Researcher: The target is the biopolymer transport protein ExbD/TolR from Microseira wollei: MTVTIDSQGELAVNRESIGLEALEGAVQKLRKPDQELLIVLNADKAVNHGQVVQVMDKLRRIEGAKLAIATQKP

The starting antibody Fv, with heavy (H:) and light (L:) chains each numbered sequentially, is: VH: EVQLVESGGGLVQPGGSLRLSCAASGFTFRNSYIHWVRKAPGKGLEWVARIAIKSGSTRYADSVKGRFTISADTSKNTAYLQMNSLRAEDTAVYYCSREGNMQVGALDYWGQGTLVTVSS VL: DIQMTQSPSSLSASVGDRVTITCRASQDIELFLAWYQEKPGKAPKLLIYSVDLLQSGVPSRFSGSRSGTDFTLTISSLQPEDFATYYCQQLGSYPLTFGQGTKVEIK

Predicted starting complex, target first:
């Protein structure tokens, strides 16, 4: 799955807009049984560093989540 | 500072057993995955096993399933690799490594390794 | 299982050369690829994670890239301390797998 932070700081999970507080719930809904949760974090280059850290902090609390980080748009 | 220190390597006969230890410090052990990776003489790196410390969930390479058991003691910040029914092809330097606090899909810190030799 | 096919198996190069090492994954691994450096008698050291992000303390002459399932490690100007064996690793699917390694030697 992909978590994005766009140039305006707007957060999305698989292109669906979401608030920071709903992030964990949205990610958990996409989890498959007995599989590691693979998350690509794609943050726009212009995004505030503190916001990127906040999102990473929320994601790393999810048991079994594994992150790959992309800091530039495709 | 993050440190991982392996111990327990040595010479053992085929069919024998050995337990390796990985003493960890400088990070929140409970929130990490600990991996064992080995390097046999003249060969490349081979992933062996990992444990997710918080849940106790384990995964193994096919070459060691049923013979090796990875475990951890969170009160001692130590992971273990119990190796049973050892074979000559298990001869290698064994490293423990961390898949870290950020969960960023990489083995970011490694111990110095401990040598296991399986020979008659 | 996902095979990581690394090439070349070895290469000879001089200080100052541009060096390129390639890994191909047998299946899609997204961005779950790392590069390691191994020197004789020492533990492997993480160089690059998430395809192209440098680990802290790694010189900027190291870079990574991806085209589909083909991944590349580049050393822009080889230094004496860069003579080592390099491994790619996929971390997207168990069992985790390494490439067979590329030994970079003095020409």
């Amino acid at each position: 799955m992909t978590v994005t932070i766009d140039s305006q700081g707007e957060l999305a999970v698989n292109r669906e807009s979401i608030g920071l507080e709903a992030l964990e719930g949205a990610v958990q809904k996409l989890r498959k049984p007995d599989q590691e949760l693979l998350i690509v974090l794609n943050a726009d280059k212009a995004v505030n560093h503190g916001q990127v850290v906040q999102v990473m902090d929320k994601l790393r609390r999810i048991e079994g989540a594994k992150l790959a980080i992309a800091t530039q748009k495709p | 500072e993050v440190q991982l220190v392996e111990s327990g390597g040595g010479l053992v006969q085929p069919g024998g057993s050995l337990r390796l230890s990985c003493a960890a410090s400088g990070f929140t052990f409970r929130n990490s995955y600990i991996h064992w990776v080995r390097k046999a003489p003249g060969k490349g790196l081979e992933w062996v096993a990992r444990i997710a410390i918080k849940s106790g969930s384990t995964r193994y390479a096919d070459s060691v399933k049923g013979r090796f058991t990875i475990s951890a003691d969170t009160s001692k910040n130590t992971a273990y690799l119990q190796m049973n029914s050892l074979r000559a092809e298990d001869t290698a330097v064994y490293y423990c490594s961390r898949e870290g606090n950020m969960q960023v899909g990489a083995l970011d810190y490694w111990g110095q390794g401990t040598l296991v030799t399986v020979s008659s | 299982d996902i095979q990581m096919t690394q090439s070349p198996s070895s290469l000879s190069a001089s200080v100052g050369d541009r060096v390129t090492i390639t890994c191909r994954a047998s299946q899609d691994i997204e961005l779950f690829l790392a590069w390691y450096q191994e020197k004789p008698g020492k533990a492997p050291k993480l160089l690059i994670y998430s395809v192209d992000l440098l680990q802290s303390g790694v010189p900027s002459r190291f870079s990574g890239s991806r085209s589909g399932t083909d991944f590349t490690l580049t050393i822009s100007s080889l230094q004496p301390e860069d003579f080592a064996t390099y491994y790619c690793q996929q971390l997207g699917s168990y069992p985790l797998t390494f490439g067979q390694g590329t030994k970079v030697e003095i020409k």

Modeller: All structures and changes in binding here are computed predictions, not measurements.

Researcher: Taking the start as our template, meaning the best design so far, would H:S55T+H:Q103F outcompete it for the target?

Modeller: No, it is predicted to lose. In the template, H:S55 in CDR-H2 hydrogen-bonds to target E63. H:Q103 in CDR-H3 lies against target R60 and A65, and hydrogen-bonds to the backbones of R60 and L67. Phenylalanine cannot make glutamine's side-chain hydrogen bonds, but neither new residue is placed reliably, and either mutation could be responsible.

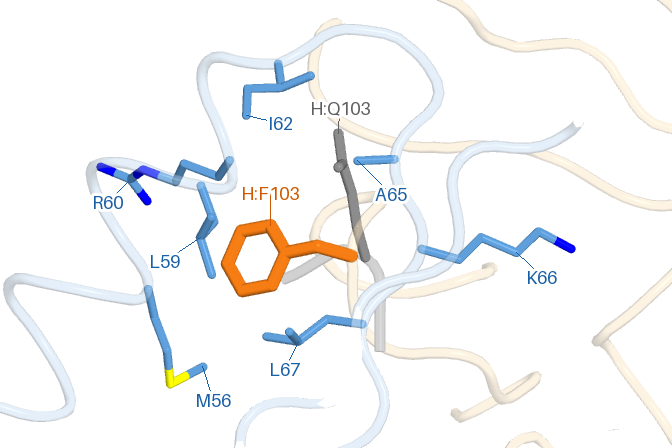
H:Q103F near target R60, A65 and L67, with the old side chain gray, the new one orange and target residues blue. These views use one predicted model apiece and draw its polar contacts as dashes; the text follows the consensus of the predictions, so the two can differ.

Researcher: Does L:S50M compromise binding relative to the template?

Modeller: Yes, predicted binding suffers. L:S50 in CDR-L2 sits against target strand residues A68 and I69 and hydrogen-bonds to the I69 backbone. Methionine's position is uncertain, but it lacks the hydroxyl and may be too long for such a close approach.

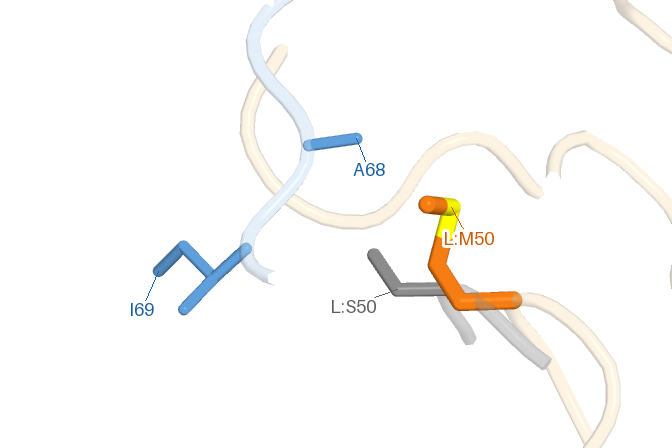
L:S50M beside target A68 and I69.

Researcher: Assuming the L:F32L variant were built, would it beat the template?

Modeller: Probably not; it is expected to fall short. L:F32 in CDR-L1 covers target L38, K66, L67 and A68. There is no dependable pose for the leucine, though a broad, flat ring plausibly spans this strand surface better than a smaller, branched side chain.

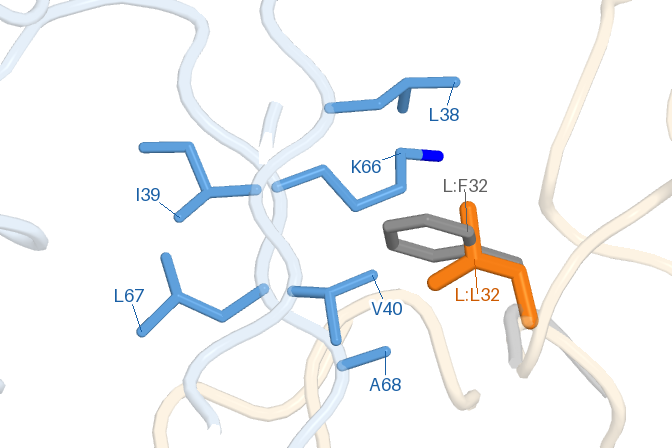
L:F32L, laid onto the earlier design's pose, with target L38, K66, L67 and A68.

Researcher: Would swapping the template for H:M102F+H:G105I improve our hit?

Modeller: Yes, it is a predicted improvement, and it becomes the template. In CDR-H3, H:M102 rests on target helix residues M56 and R60, whereas phenylalanine reaches L59, R60, A65 and L67 and forms a backbone hydrogen bond with L67. H:Q103 and position H:105 give up their backbone bonds to that residue, and the new isoleucine leans on target K66.

Nearby, H:Y33 gains contact with target K66 and L:L31 with A68, while L:F32 loses K66 and L67. The loop seems to resettle around a ring lodged between helix and strand, though the gain belongs to the two mutations jointly.

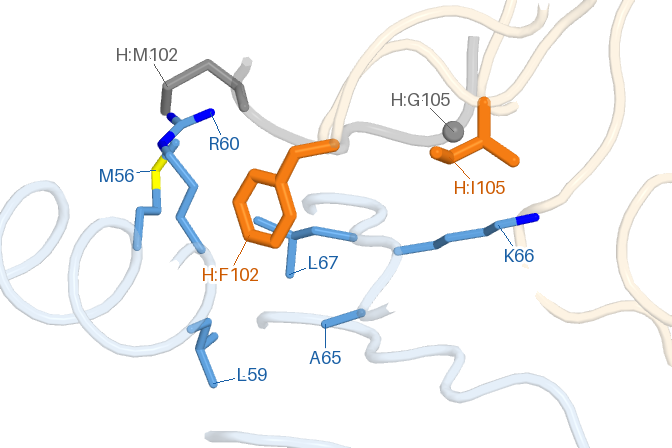
H:M102F+H:G105I among target M56, L59, R60, A65, K66 and L67.

Researcher: Is binding enhanced by H:Q103E+H:I105V?

Modeller: Yes, modelled binding is enhanced, and both mutations carry forward. H:Q103 now touches target M56 and hydrogen-bonds to R60; glutamate instead forms a salt bridge with R60 and contacts L67. At H:105, valine keeps the contact with target K66 using one carbon fewer. Pairing an acid with the arginine is an appealing explanation, but its effect is not separated from the valine's.

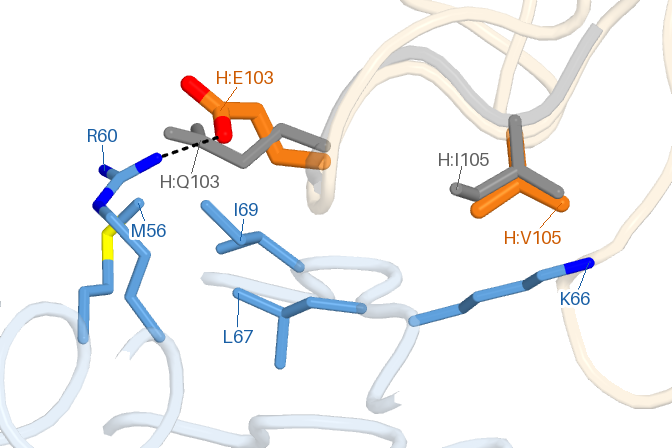
H:Q103E+H:I105V with target M56, R60, K66 and L67.

Researcher: Would L:F32L, made on this template, outcompete it?

Modeller: No, it is predicted to lose by a wide margin. Here the ring of L:F32 lies over target L38, V40 and A68, and leucine again cannot be placed with confidence. Since it loses in both backgrounds, hydrophobic character alone seems insufficient; the ring's size or shape probably matters.

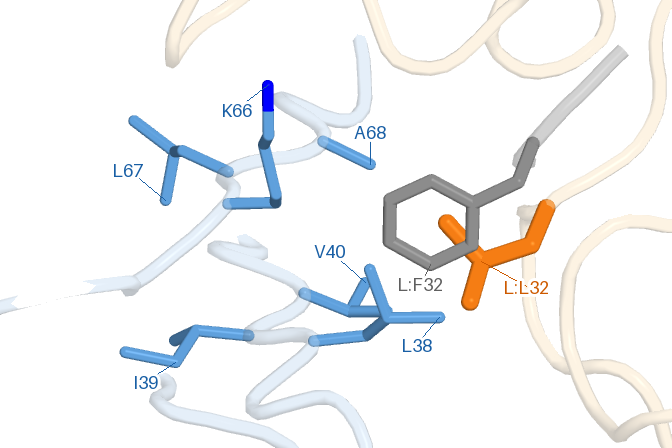
L:F32L facing target L38, V40 and A68.

Researcher: Does H:Y33K+L:Y94K compromise binding?

Modeller: Yes, the computed binding is weaker. H:Y33 in CDR-H1 rests against target K66, and L:Y94 in CDR-L3 against target E36. Both lysines form salt bridges with E36, and the H:G100 backbone gains a hydrogen bond to K66, but H:E99 ends up near the like-charged E36. That repulsion, the lost aromatic packing and the cost of stripping water from the lysines may outweigh the new bonds.

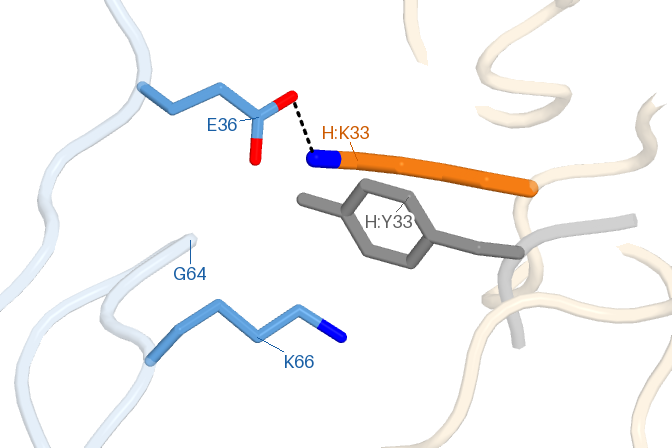
H:Y33K near target E36, G64 and K66.

Researcher: If L:L53K were built, would it beat the template at binding?

Modeller: Most likely, according to the prediction, so it becomes the template. L:L53 in CDR-L2 has no lasting contact with the target. Lysine hydrogen-bonds to the backbone of target I69 and to T71, and neighbouring L:D52 also gains a bond to T71. A long, flexible donor apparently reaches polar groups at the end of the strand that leucine cannot use.

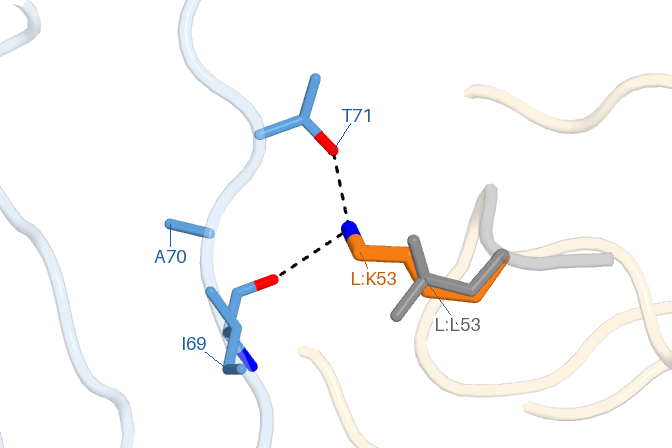
L:L53K alongside target I69, A70 and T71.

Researcher: Would replacing the template with L:L31E improve our hit?

Modeller: No, it is a predicted setback. L:L31 in CDR-L1 nestles against target V40, A68 and A70, and glutamate retains only A70. A carboxylate probably suits this nonpolar patch poorly. A salt bridge that the template makes between H:R59 and target E36 also disappears, which the local contacts don't explain.

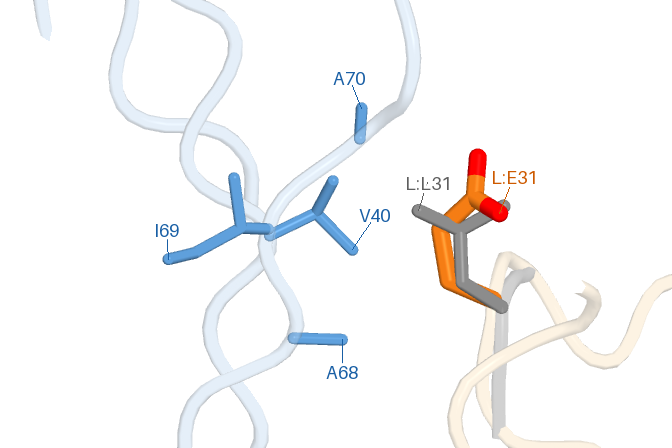
L:L31E with target V40, A68 and A70.

Researcher: Does H:R50S enhance binding?

Modeller: No, predicted binding is essentially unaltered, and the template keeps its arginine. H:R50 in CDR-H2 forms a salt bridge with target E36, while serine makes no consistent contact. Elsewhere, H:K54 gains contact with target E63. That may compensate, or the bridge may be dispensable because H:R59 also pairs with E36.

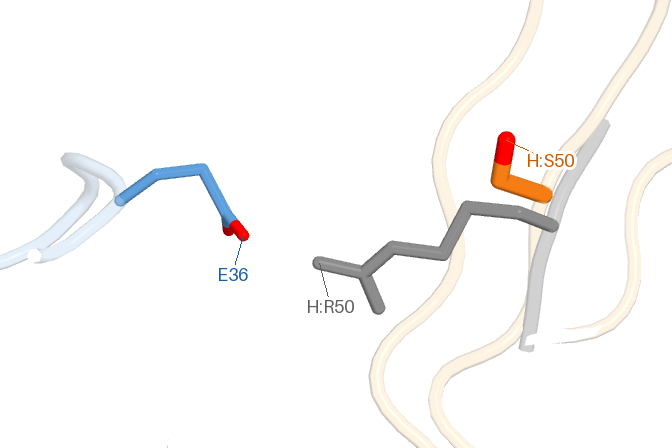
H:R50S and target E36.

Researcher: Would H:Y33W+H:F102E outcompete the template?

Modeller: No, it is expected to lose heavily. Tryptophan keeps the contact of H:Y33 with target K66 and adds E36. Glutamate at H:102 preserves the backbone bond to target L67 but sheds the ring's packing against L59, R60, A65 and L67. Putting a charge in that largely nonpolar site looks costly, though this variant alone cannot divide the loss between the mutations.

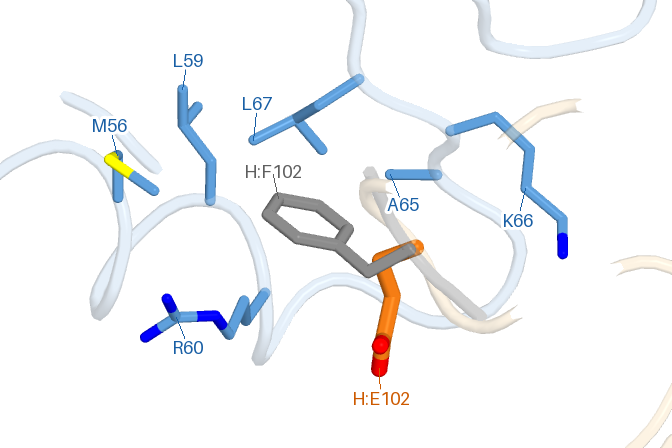
H:F102E among target L59, R60, A65 and L67.

Researcher: Does H:F102L compromise binding relative to the template?

Modeller: Yes, in the prediction it does. Leucine touches the same target residues as phenylalanine, adds K66 and keeps the backbone bond to L67, so the contacts don't account for the loss. Perhaps the ring fills the space more completely.

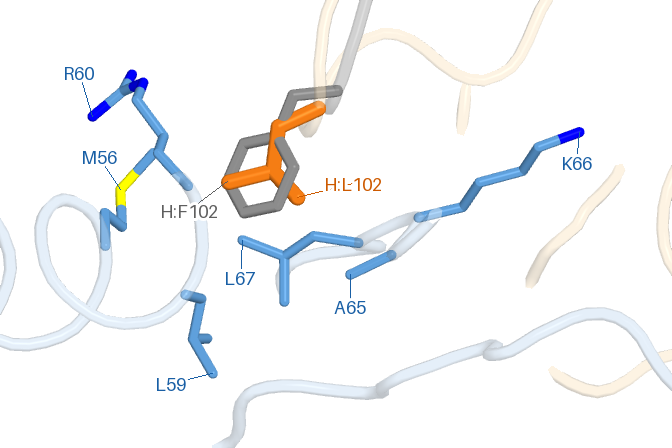
H:F102L with target L59, R60, A65, K66 and L67.

Researcher: Assuming H:R59Y+L:K53L were built, would it beat the template?

Modeller: Probably not; its modelled binding falls short. H:R59 in CDR-H2 trades its salt bridge with target E36 for a tyrosine that only grazes D34, Q35 and E36. Returning L:K53 to leucine removes its hydrogen bonds to target I69 and T71. That reversal undoes an earlier gain and could explain the loss by itself, so the arginine's worth stays uncertain.

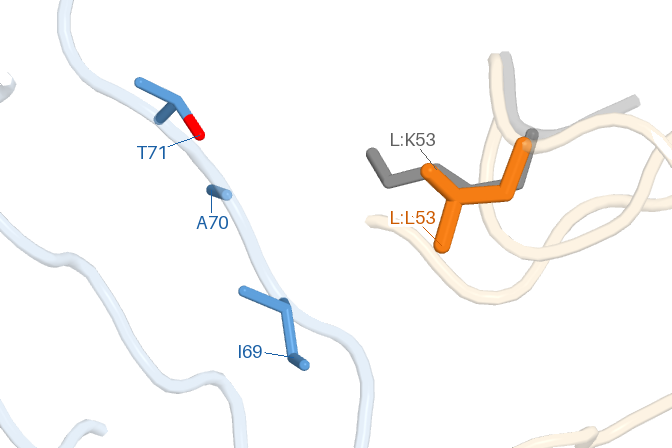
L:K53L beside target I69, A70 and T71.

Researcher: Would swapping the template for H:F102E alone improve our hit?

Modeller: No, the prediction is a setback. Glutamate keeps the backbone bond to target L67 and touches R60, but the packing against L59, A65 and L67 goes, as does the bridge from H:R59 to target E36. With leucine also losing here, the site seems to prefer a large aromatic group. The drop is smaller than with H:Y33W+H:F102E, suggesting that tryptophan adds a cost in that pairing.

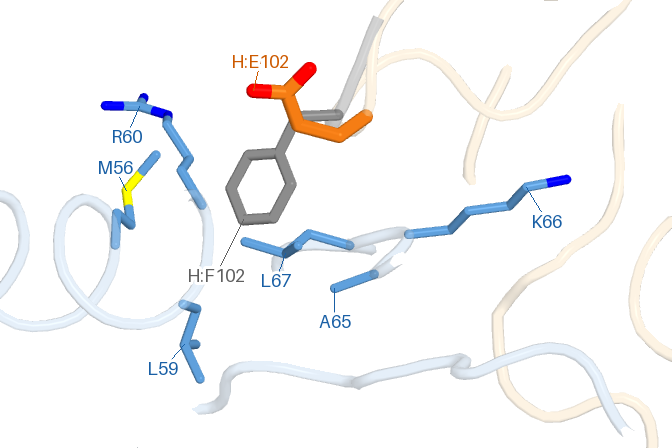
H:F102E near target L59, R60, A65 and L67.

Researcher: Is binding enhanced by H:Y33I?

Modeller: No, it is computed to be about the same, so the template stands. H:Y33 lies against target K66, which isoleucine only brushes. That packing apparently contributes little, so the losses in the variants with lysine or tryptophan here may reflect charge, bulk or their partner mutations more than the missing tyrosine.

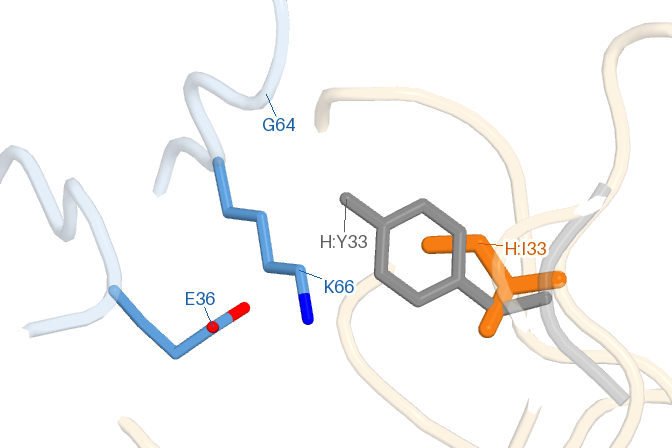
H:Y33I with target E36, G64 and K66.

Researcher: Which design ranks best overall?

Modeller: The one carrying H:M102F+H:Q103E+H:G105V+L:L53K. It is predicted to bind far better than the start, and its interface is modelled with confidence. Its sequence is: VH: EVQLVESGGGLVQPGGSLRLSCAASGFTFRNSYIHWVRKAPGKGLEWVARIAIKSGSTRYADSVKGRFTISADTSKNTAYLQMNSLRAEDTAVYYCSREGNFEVVALDYWGQGTLVTVSS VL: DIQMTQSPSSLSASVGDRVTITCRASQDIELFLAWYQEKPGKAPKLLIYSVDKLQSGVPSRFSGSRSGTDFTLTISSLQPEDFATYYCQQLGSYPLTFGQGTKVEIK

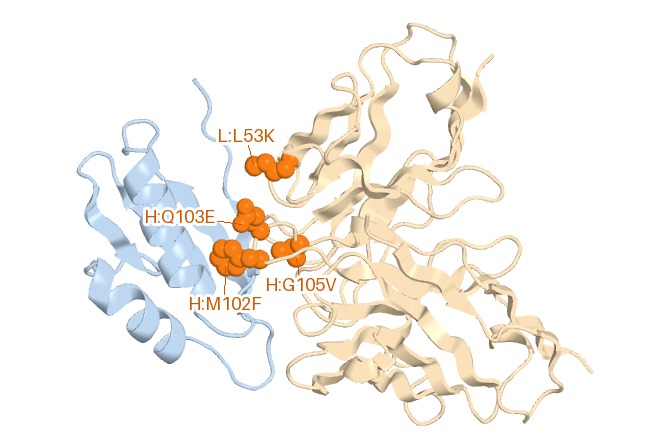
The whole final complex, with the target pale blue, the binder pale orange and side chains that differ from the start as orange spheres.

Researcher: What does this target want from a binder?

Modeller: The predictions favor aromatic rings at two sites. H:F102 sits between target helix residues L59 and R60 and the strand at L67, with which it shares a backbone hydrogen bond. L:F32 covers target L38, V40 and A68, and hydrophobic L:L31 extends that cover to A70. Leucine matches neither ring.

Around them, the predictions favor a long hydrogen-bond donor, L:K53, for target I69 and T71, and small serine over methionine at L:50. They also favor acidic H:E103 opposite target R60 and compact, nonpolar H:V105 against K66, although those two are supported only as a pair. H:E99, H:K54 and H:R59 supply opposite charges for target K66, E63 and E36 respectively, with their individual worth untested, while H:R50 tolerates serine and H:Y33 isoleucine.

The predictions argue against shrinking the rings, placing acids at H:102 or L:31, and crowding lysines around target E36, where extra salt bridges do not bring better modelled binding.